User: What surface does this antibody Fv cover on its target, the alanine, arginine and proline rich protein from Nocardia?

Target: MSLAVRGACARNAPRSSPTAQGFAEKAVRLVLEVADRRRPVDQLRAVAEPMVLAAIRTMLTQNLVPGSGLGSATLTRVRVTPDDAGAAEVFACYQRGPRTLALAGRVEFAKDRWRLVALRLF

Starting design: VH: EVQLVQSGAEVKKPGASVKVSCKASGYNFTDYEMHWVRQAPGQGLEWIGGIVPVFGITIYRRKFQGRVTMTADTSTSTVYMELSSLRSEDTAVYYCARERFFTLYYWGQGTLVTVSS VL: DVQVTQSPSSLSASVGDRVTITCRSSQSLIPLLVKNGLSWYLHKPGKAPQLLIYEVSKRASGVPDRFSGSGSGTDFTLTISSLQPEDFATYYCMQVTPSSYTFGQGTKVEIK

Structure prediction before any mutation:
């Protein structure tokens, strides 16, 4: 992956390492694809805490996904704000048809990997 | 130092609208959600809704859907909450609060809105 | 709708007493609760609410160590180990779901 893809004028570290930004973008994309029923919910096990996976499963079963009748989500922006060592707040913006929606989440680094530990859908 | 400074008290008649402002300082305004919470006399705290200022996207408690509008002006680091079709039950102190990791960490001083005929 | 119930609704206590307040969410909402999304607030008339405890058990900056939080699942507890004159106030828990923040109804702690 070239450094030009990462945005921002400041250079990243010479070695591309798993970052809160990179992980969050991947995790949010997977969540949206699952919410669209384009992926099995169990594929979230690789990126999300069990309670987040369970919450998404419940939202699908009870039809609580925002804008679910408006088509597939198209992720447009992800903003990550690091905080304490090993944690970051995530905001994502996405489209479903004419509607613009948001996702808020928390990612944490533990046991040599990032995980999505909390999630809210707007 | 994080500070949230709200606009002053308002007196309104039933059926009118009120717009309360909350000006933030001491942090990067677009990094955090802003939420609104109210307390009517003799009642507990009640969450109204929140806004993601970087995207201008809102979530409202169902009870307020259709009557509340929250907006953000990133150039002035200010969030607004407008509540329409006011009723006497909307008499309350309205607070803005900055969210971080699903916790309301910093609170504004409150804005008393009185709705009386 | 998430239902969050505090117990007791009010209590009378003396300075030096140990006070325990509980916060419970309905069992049917367990899959929707945000892990560690439980926080506690203190509110006095004429003042803004003040964060006491976040992430179940972590004290906010400047909060005395007589305040502690505990719990898991749907049941959480705020404990004041030795009540001080400034602690007479109303206390609120707040639960988080993917779509809402919900306060408990409050617990008023009054001087006996």
């Amino acid at each position: 992956m070239s450094l030009a893809v990462r945005g921002a004028c400041a250079r990243n570290a010479p070695r591309s390492s798993p970052t809160a930004q990179g992980f969050a973008e991947k995790a949010v994309r997977l969540v949206l694809e699952v919410a669209d029923r384009r992926r099995p919910v169990d594929q979230l096990r690789a990126v999300a805490e069990p309670m987040v996976l369970a919450a998404i499963r419940t939202m699908l079963t009870q039809n609580l996904v925002p804008g679910s009748g408006l088509g597939s989500a198209t992720l447009t922006r992800v903003r990550v704000t690091p905080d304490d060592a090993g944690a970051a707040e995530v905001f994502a913006c996405y489209q479903r048809g004419p509607r613009t929606l948001a996702l808020a989440g928390r990612v944490e680094f533990a046991k040599d990997r990032w995980r999505l530990v909390a999630l809210r859908l707007f | 130092e994080v500070q949230l400074v709200q606009s002053g008290a308002e007196v309104k008649k039933p059926g009118a609208s009120v717009k309360v402002s909350c000006k933030a300082s001491g942090y990067n305004f677009t990094d955090y959600e802003m939420h609104w919470v109210r307390q009517a006399p003799g009642q507990g705290l009640e969450w109204i809704g929140g806004i993601v200022p970087v995207f201008g996207i809102t979530i409202y408690r169902r009870k307020f859907q259709g009557r509340v509008t929250m907006t953000a002006d990133t150039s002035t680091s200010t969030v607004y909450m407008e509540l329409s079709s006011l009723r006497s039950e909307d008499t309350a102190v309205y607070y803005c609060a900055r969210e971080r990791f699903f916790t309301l960490y910093y609170w504004g001083q409150g804005t008393l809105v009185t709705v009386s005929s | 709708d998430v239902q969050v119930t505090q117990s007791p609704s009010s209590l009378s206590a003396s300075v030096g007493d140990r006070v325990t307040i509980t916060c419970r969410s309905s069992q049917s909402l367990i899959p929707l609760l945000v892990k560690n999304g439980l926080s506690w607030y203190l509110h006095k008339p004429g003042k803004a609410p003040q964060l006491l405890i976040y992430e179940v058990s972590k004290r906010a900056s400047g909060v005395p160590d007589r305040f502690s939080g505990s719990g898991s699942g749907t049941d959480f507890t705020l404990t004041i180990s030795s009540l001080q004159p400034e602690d007479f106030a109303t206390y609120y828990c707040m639960q988080v779901t993917p779509s809402s923040y919900t306060f408990g109804q409050g617990t008023k702690v009054e001087i006996k």

Expert: The heavy chain covers a face of strands, where F91 and the nearby loop residue F122 form a hydrophobic patch bordered by R79, D83, R106 and R120. The light chain reaches a helix at A55 and T58. Binder residues carry H: for heavy or L: for light, target residues have no prefix, and numbering is sequential along each chain. All structures and outcomes here are predictions, untested by experiment.

User: What happens with V to Y at position H:52 together with L to N at position L:32?

Expert: H:V52 rests against F91 and F122, and L:L32 against T58. The modelled interface deteriorates sharply, so the start remains the running best. The candidate cannot be placed reliably on the target. Tyrosine may crowd the aromatic patch, but either substitution could be responsible.

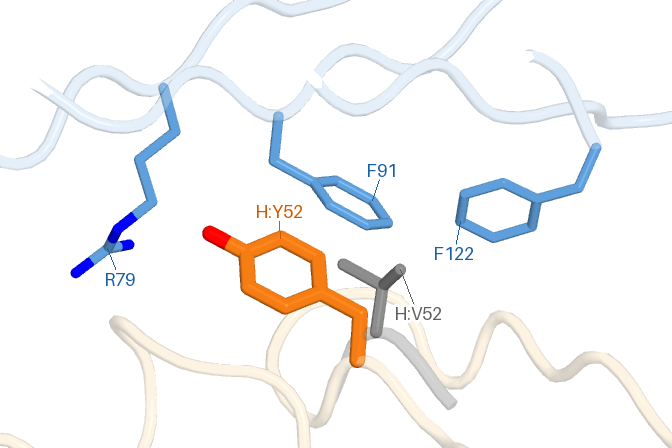
V to Y at position H:52 beside R79, F91 and F122, with the old side chain gray, the new one orange and target residues blue. Dashes in these pictures mark polar contacts in a single prediction; the text follows the consensus of the predictions, so the two can differ.

User: And D to F at position H:31?

Expert: H:D31 forms a salt bridge with R79 and touches T81. With phenylalanine, the modelled interface deteriorates greatly, and the substitution is dropped. No dependable pose emerges, perhaps because a bulky nonpolar ring takes away a polar partner of R79.

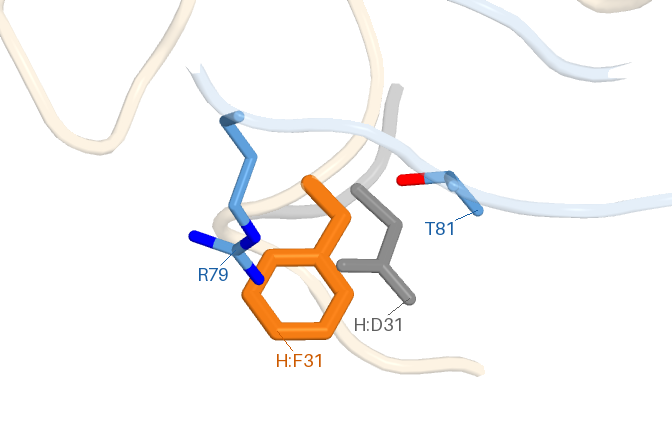
D to F at position H:31, overlaid on the earlier design's pose, near R79 and T81.

User: What about P to I at position L:98?

Expert: L:P98, in the third light-chain loop, only grazes M59, R120 and L121. The modelled interface improves greatly, making this the running best. L:I98 nestles among A55, M59, L119 and L121, and its backbone hydrogen bonds to that of L121. L:P31 also gains packing and a backbone hydrogen bond with T58. Isoleucine probably fills a hydrophobic hollow while supplying the backbone NH that proline lacks.

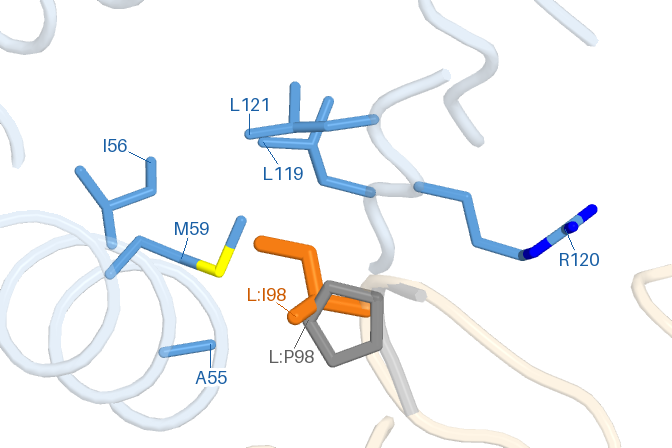
P to I at position L:98, among A55, M59, L119 and L121.

User: How does I to N at position L:98 compare?

Expert: L:I98 holds the hydrophobic contacts and backbone bond just described. The modelled interface deteriorates markedly, so isoleucine stays. Asparagine touches M59 and L121 and makes hydrogen bonds with R120 and L121, but loses A55 and L119. The first light-chain loop also loosens from T58. The polar bonds apparently cannot replace nonpolar packing.

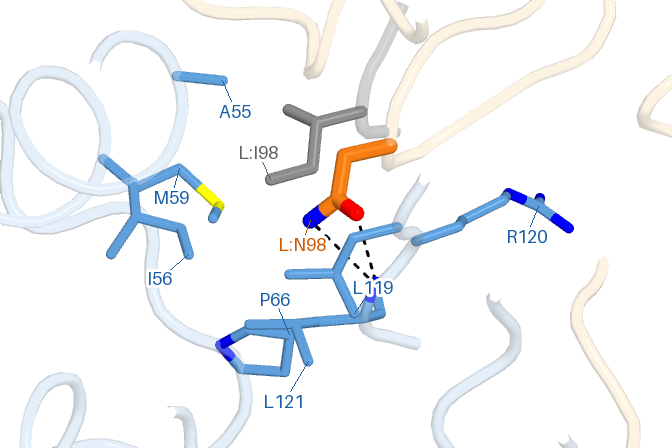
I to N at position L:98, with A55, M59, R120 and L121.

User: Suppose P to F at position L:31 comes with I to S at position L:98?

Expert: L:P31 lies against T58 and shares a backbone hydrogen bond with it, while L:I98 spans the space from A55 and M59 to L119 and L121. Here the modelled interface deteriorates severely, and neither substitution is kept. L:F31 merely brushes Q62, L:S98 hardly reaches R120 and L121, and L:L32 leaves T58. Serine is probably too small for the hollow, though its share of the loss is not isolated.

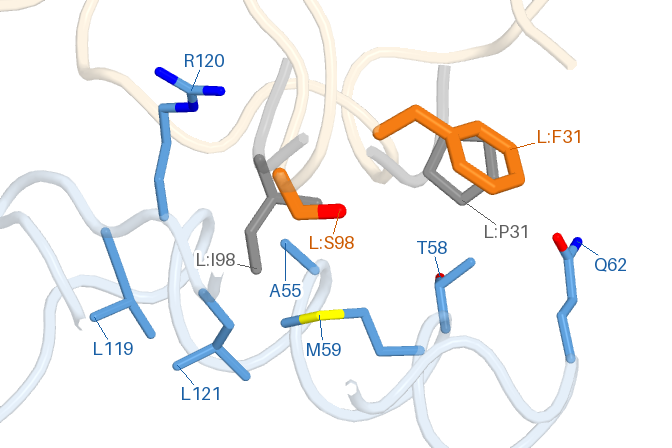
I to S at position L:98 and P to F at position L:31, near T58, M59, Q62 and L121.

User: What does F to E at position H:101 do?

Expert: In the running best, H:F101 of the third heavy-chain loop contacts D83, A87, E89 and R106, with a backbone hydrogen bond to E89. The modelled interface deteriorates steeply, and phenylalanine is retained. The candidate's placement is too uncertain to assign contacts, but repulsion between glutamate and the acidic D83 and E89 is a plausible cause.

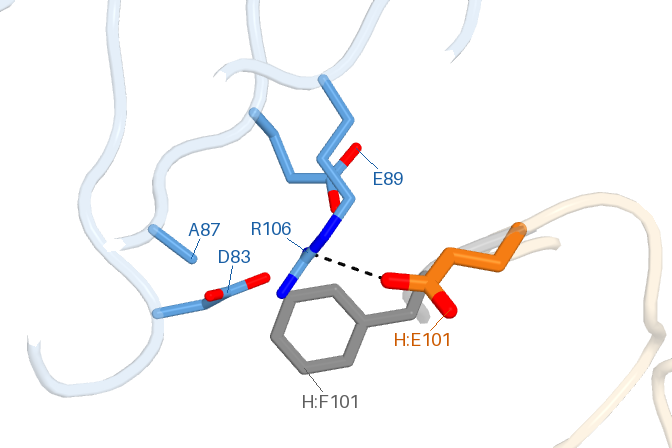
F to E at position H:101, beside D83, A87, E89 and R106.

User: And F to I at position H:55?

Expert: H:F55, in the second heavy-chain loop, lies across R77, F91, A92 and C93. The modelled interface deteriorates by a wide margin, leaving the running best unchanged. There is no trustworthy pose to inspect. Isoleucine is also hydrophobic, which suggests that the ring's reach and flat shape matter.

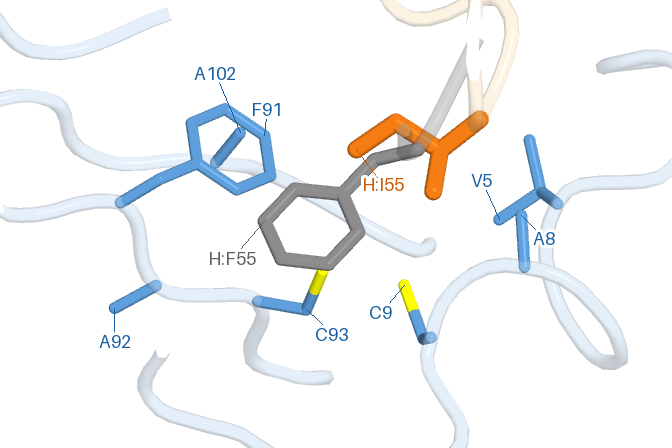
F to I at position H:55, near F91, A92, C93 and A102.

User: How about I to W at position L:98?

Expert: L:I98 touches A55, M59, L119 and L121. With tryptophan the modelled interface deteriorates greatly, so isoleucine stays. The ring meets M59, L64 and L121, but the A55 and L119 contacts and the backbone bond to L121 disappear. It seems too large to sit where isoleucine does.

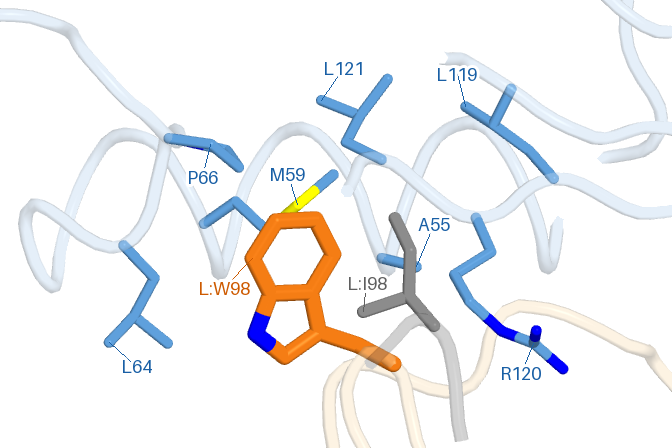
I to W at position L:98, with A55, M59, L64, L119 and L121.

User: What comes of S to Y at position L:99?

Expert: L:S99 has only a glancing contact with L121. The modelled interface is essentially unchanged, and serine is kept. Tyrosine reaches M59, L64, P66 and L121 and hydrogen bonds to the L64 backbone. However, L:I98 loses M59 and L:P31 loses its bond to T58, so gains and losses may cancel.

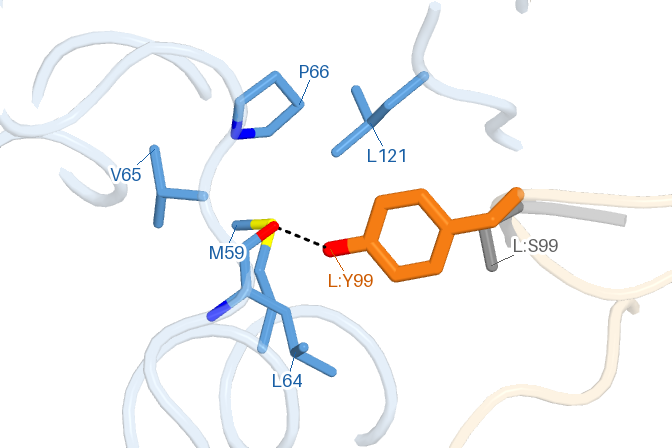
S to Y at position L:99, beside M59, L64, P66 and L121.

User: And T to P at position H:58?

Expert: H:T58 just skims F122. The modelled interface improves, and this candidate becomes the running best. Proline has equally little contact with F122, so the contacts do not explain the gain. It might stiffen the segment carrying H:I57 and H:I59.

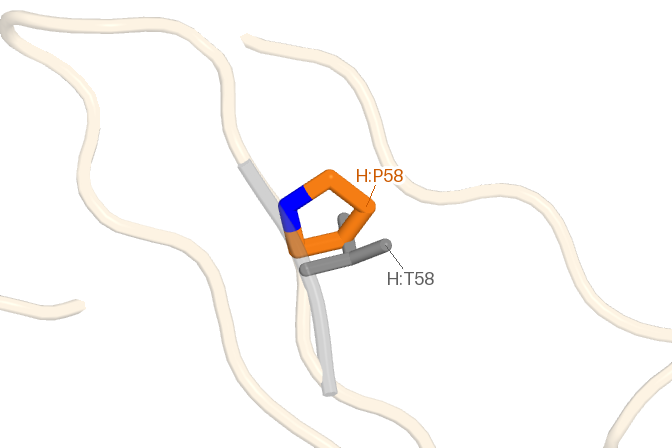
T to P at position H:58, with no target residue close enough to be drawn.

User: What about D to N at position H:31 plus V to I at position H:52?

Expert: H:D31 has its salt bridge to R79 and both touches and hydrogen bonds to T81. H:V52 sits against F91 and F122. The modelled interface improves, and both substitutions join the running best. H:N31 hydrogen bonds to R79 and still touches T81, while H:I52 keeps both aromatic partners. H:V54 gains contact with R79, although H:F101 and H:F102 give up some interactions. Isoleucine may fill the patch more snugly, but neither substitution can be credited from this pair alone.

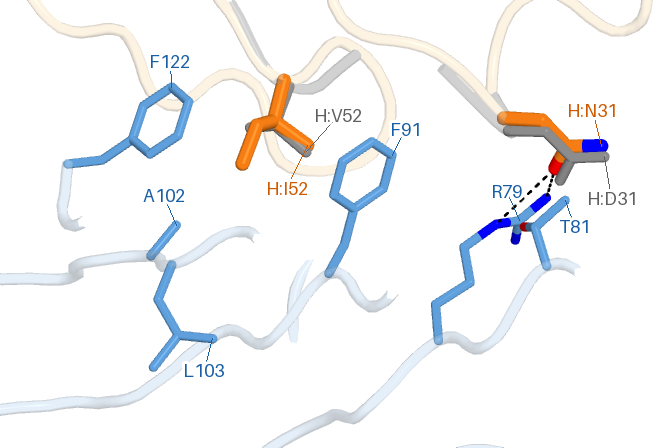
D to N at position H:31 and V to I at position H:52, with R79, T81, F91 and F122.

User: How does F to Y at position H:101 fare?

Expert: H:F101 now contacts D83, A88, E89 and R106. The modelled interface holds about level, so phenylalanine remains. Tyrosine keeps D83 and R106 but not the others, and its hydroxyl appears to be tolerated without adding anything.

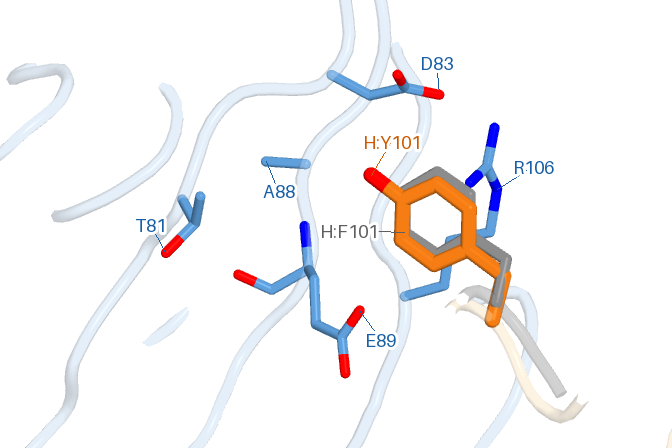
F to Y at position H:101, near D83, A88, E89 and R106.

User: And F to R at position H:101 with I to M at position L:98?

Expert: H:F101 lies in that largely charged patch, and L:I98 in the hollow by M59 and L121. The modelled interface stays much the same, and neither is adopted. H:R101 forms salt bridges with D83 and D84 but comes close to the positive R106, which may offset them. L:M98 reproduces isoleucine's contacts and backbone bond. Both look acceptable, although opposing effects could be hidden in the pair.

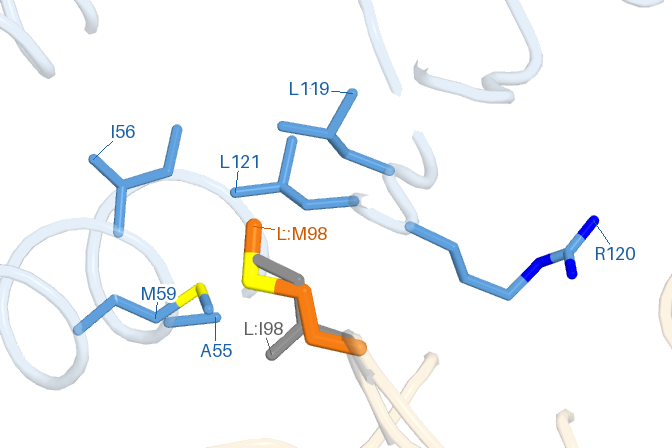
I to M at position L:98, among A55, M59, L119 and L121.

User: What happens with N to D at position H:31 and L to R at position L:32?

Expert: H:N31 hydrogen bonds to R79 and touches T81, while L:L32 leans on T58 and M59. The modelled interface deteriorates, and the running best stands. H:D31 restores the R79 salt bridge, L:R32 keeps T58 but loses M59, and H:E99 loses its salt bridge with R120. Arginine may suit the helix less well than leucine, but the two effects cannot be separated.

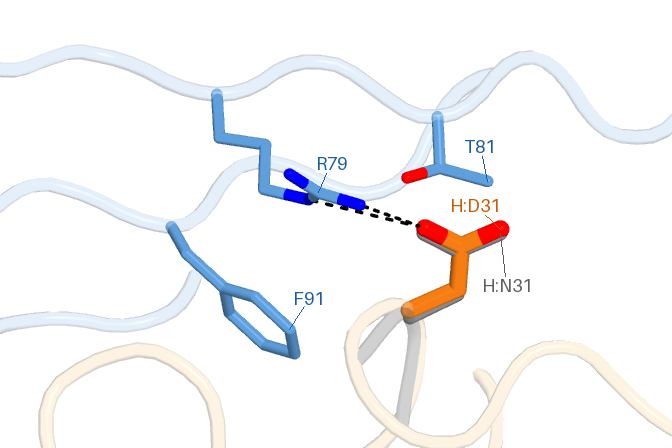
N to D at position H:31, beside R79, T81 and F91.

User: Which design is best overall?

Expert: It is this one: VH: EVQLVQSGAEVKKPGASVKVSCKASGYNFTNYEMHWVRQAPGQGLEWIGGIIPVFGIPIYRRKFQGRVTMTADTSTSTVYMELSSLRSEDTAVYYCARERFFTLYYWGQGTLVTVSS VL: DVQVTQSPSSLSASVGDRVTITCRSSQSLIPLLVKNGLSWYLHKPGKAPQLLIYEVSKRASGVPDRFSGSGSGTDFTLTISSLQPEDFATYYCMQVTISSYTFGQGTKVEIK

It carries P to I at position L:98, T to P at position H:58, D to N at position H:31 and V to I at position H:52. Its modelled interface is greatly improved over the start and is predicted with confidence.

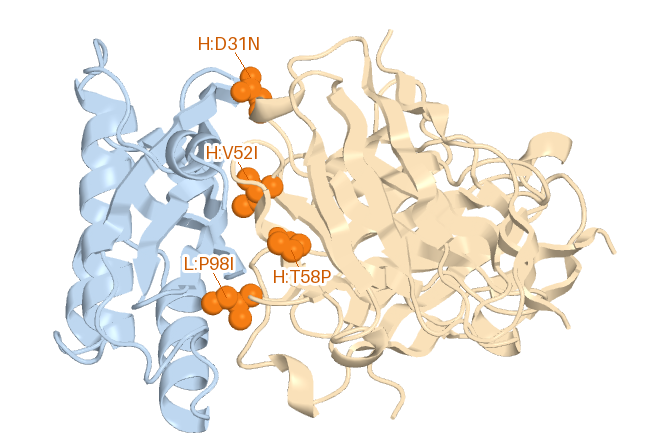
The whole final complex, with the target pale blue, the binder pale orange and side chains that differ from the start as orange spheres.

User: So what does this target want from a binder?

Expert: The predictions favor well-fitted hydrophobic side chains in two places. Between A55, M59, L119 and L121, they favor isoleucine at L:98, or possibly methionine, with a backbone free to bond to L121. Around F91 and F122, they favor phenylalanine at H:55 and a branched aliphatic residue at H:52, with proline nearby at H:58.

At the edges, they favor a small polar partner for R79 at H:31, an aromatic residue or perhaps arginine at H:101, and, less certainly, L:P31 and L:L32 against the helix. They argue against proline, asparagine or tryptophan at L:98, isoleucine at H:55, phenylalanine at H:31 and glutamate at H:101. Tyrosine at H:52, phenylalanine at L:31, serine at L:98 and polar residues at L:32 are also suspect, though only on the evidence of paired substitutions.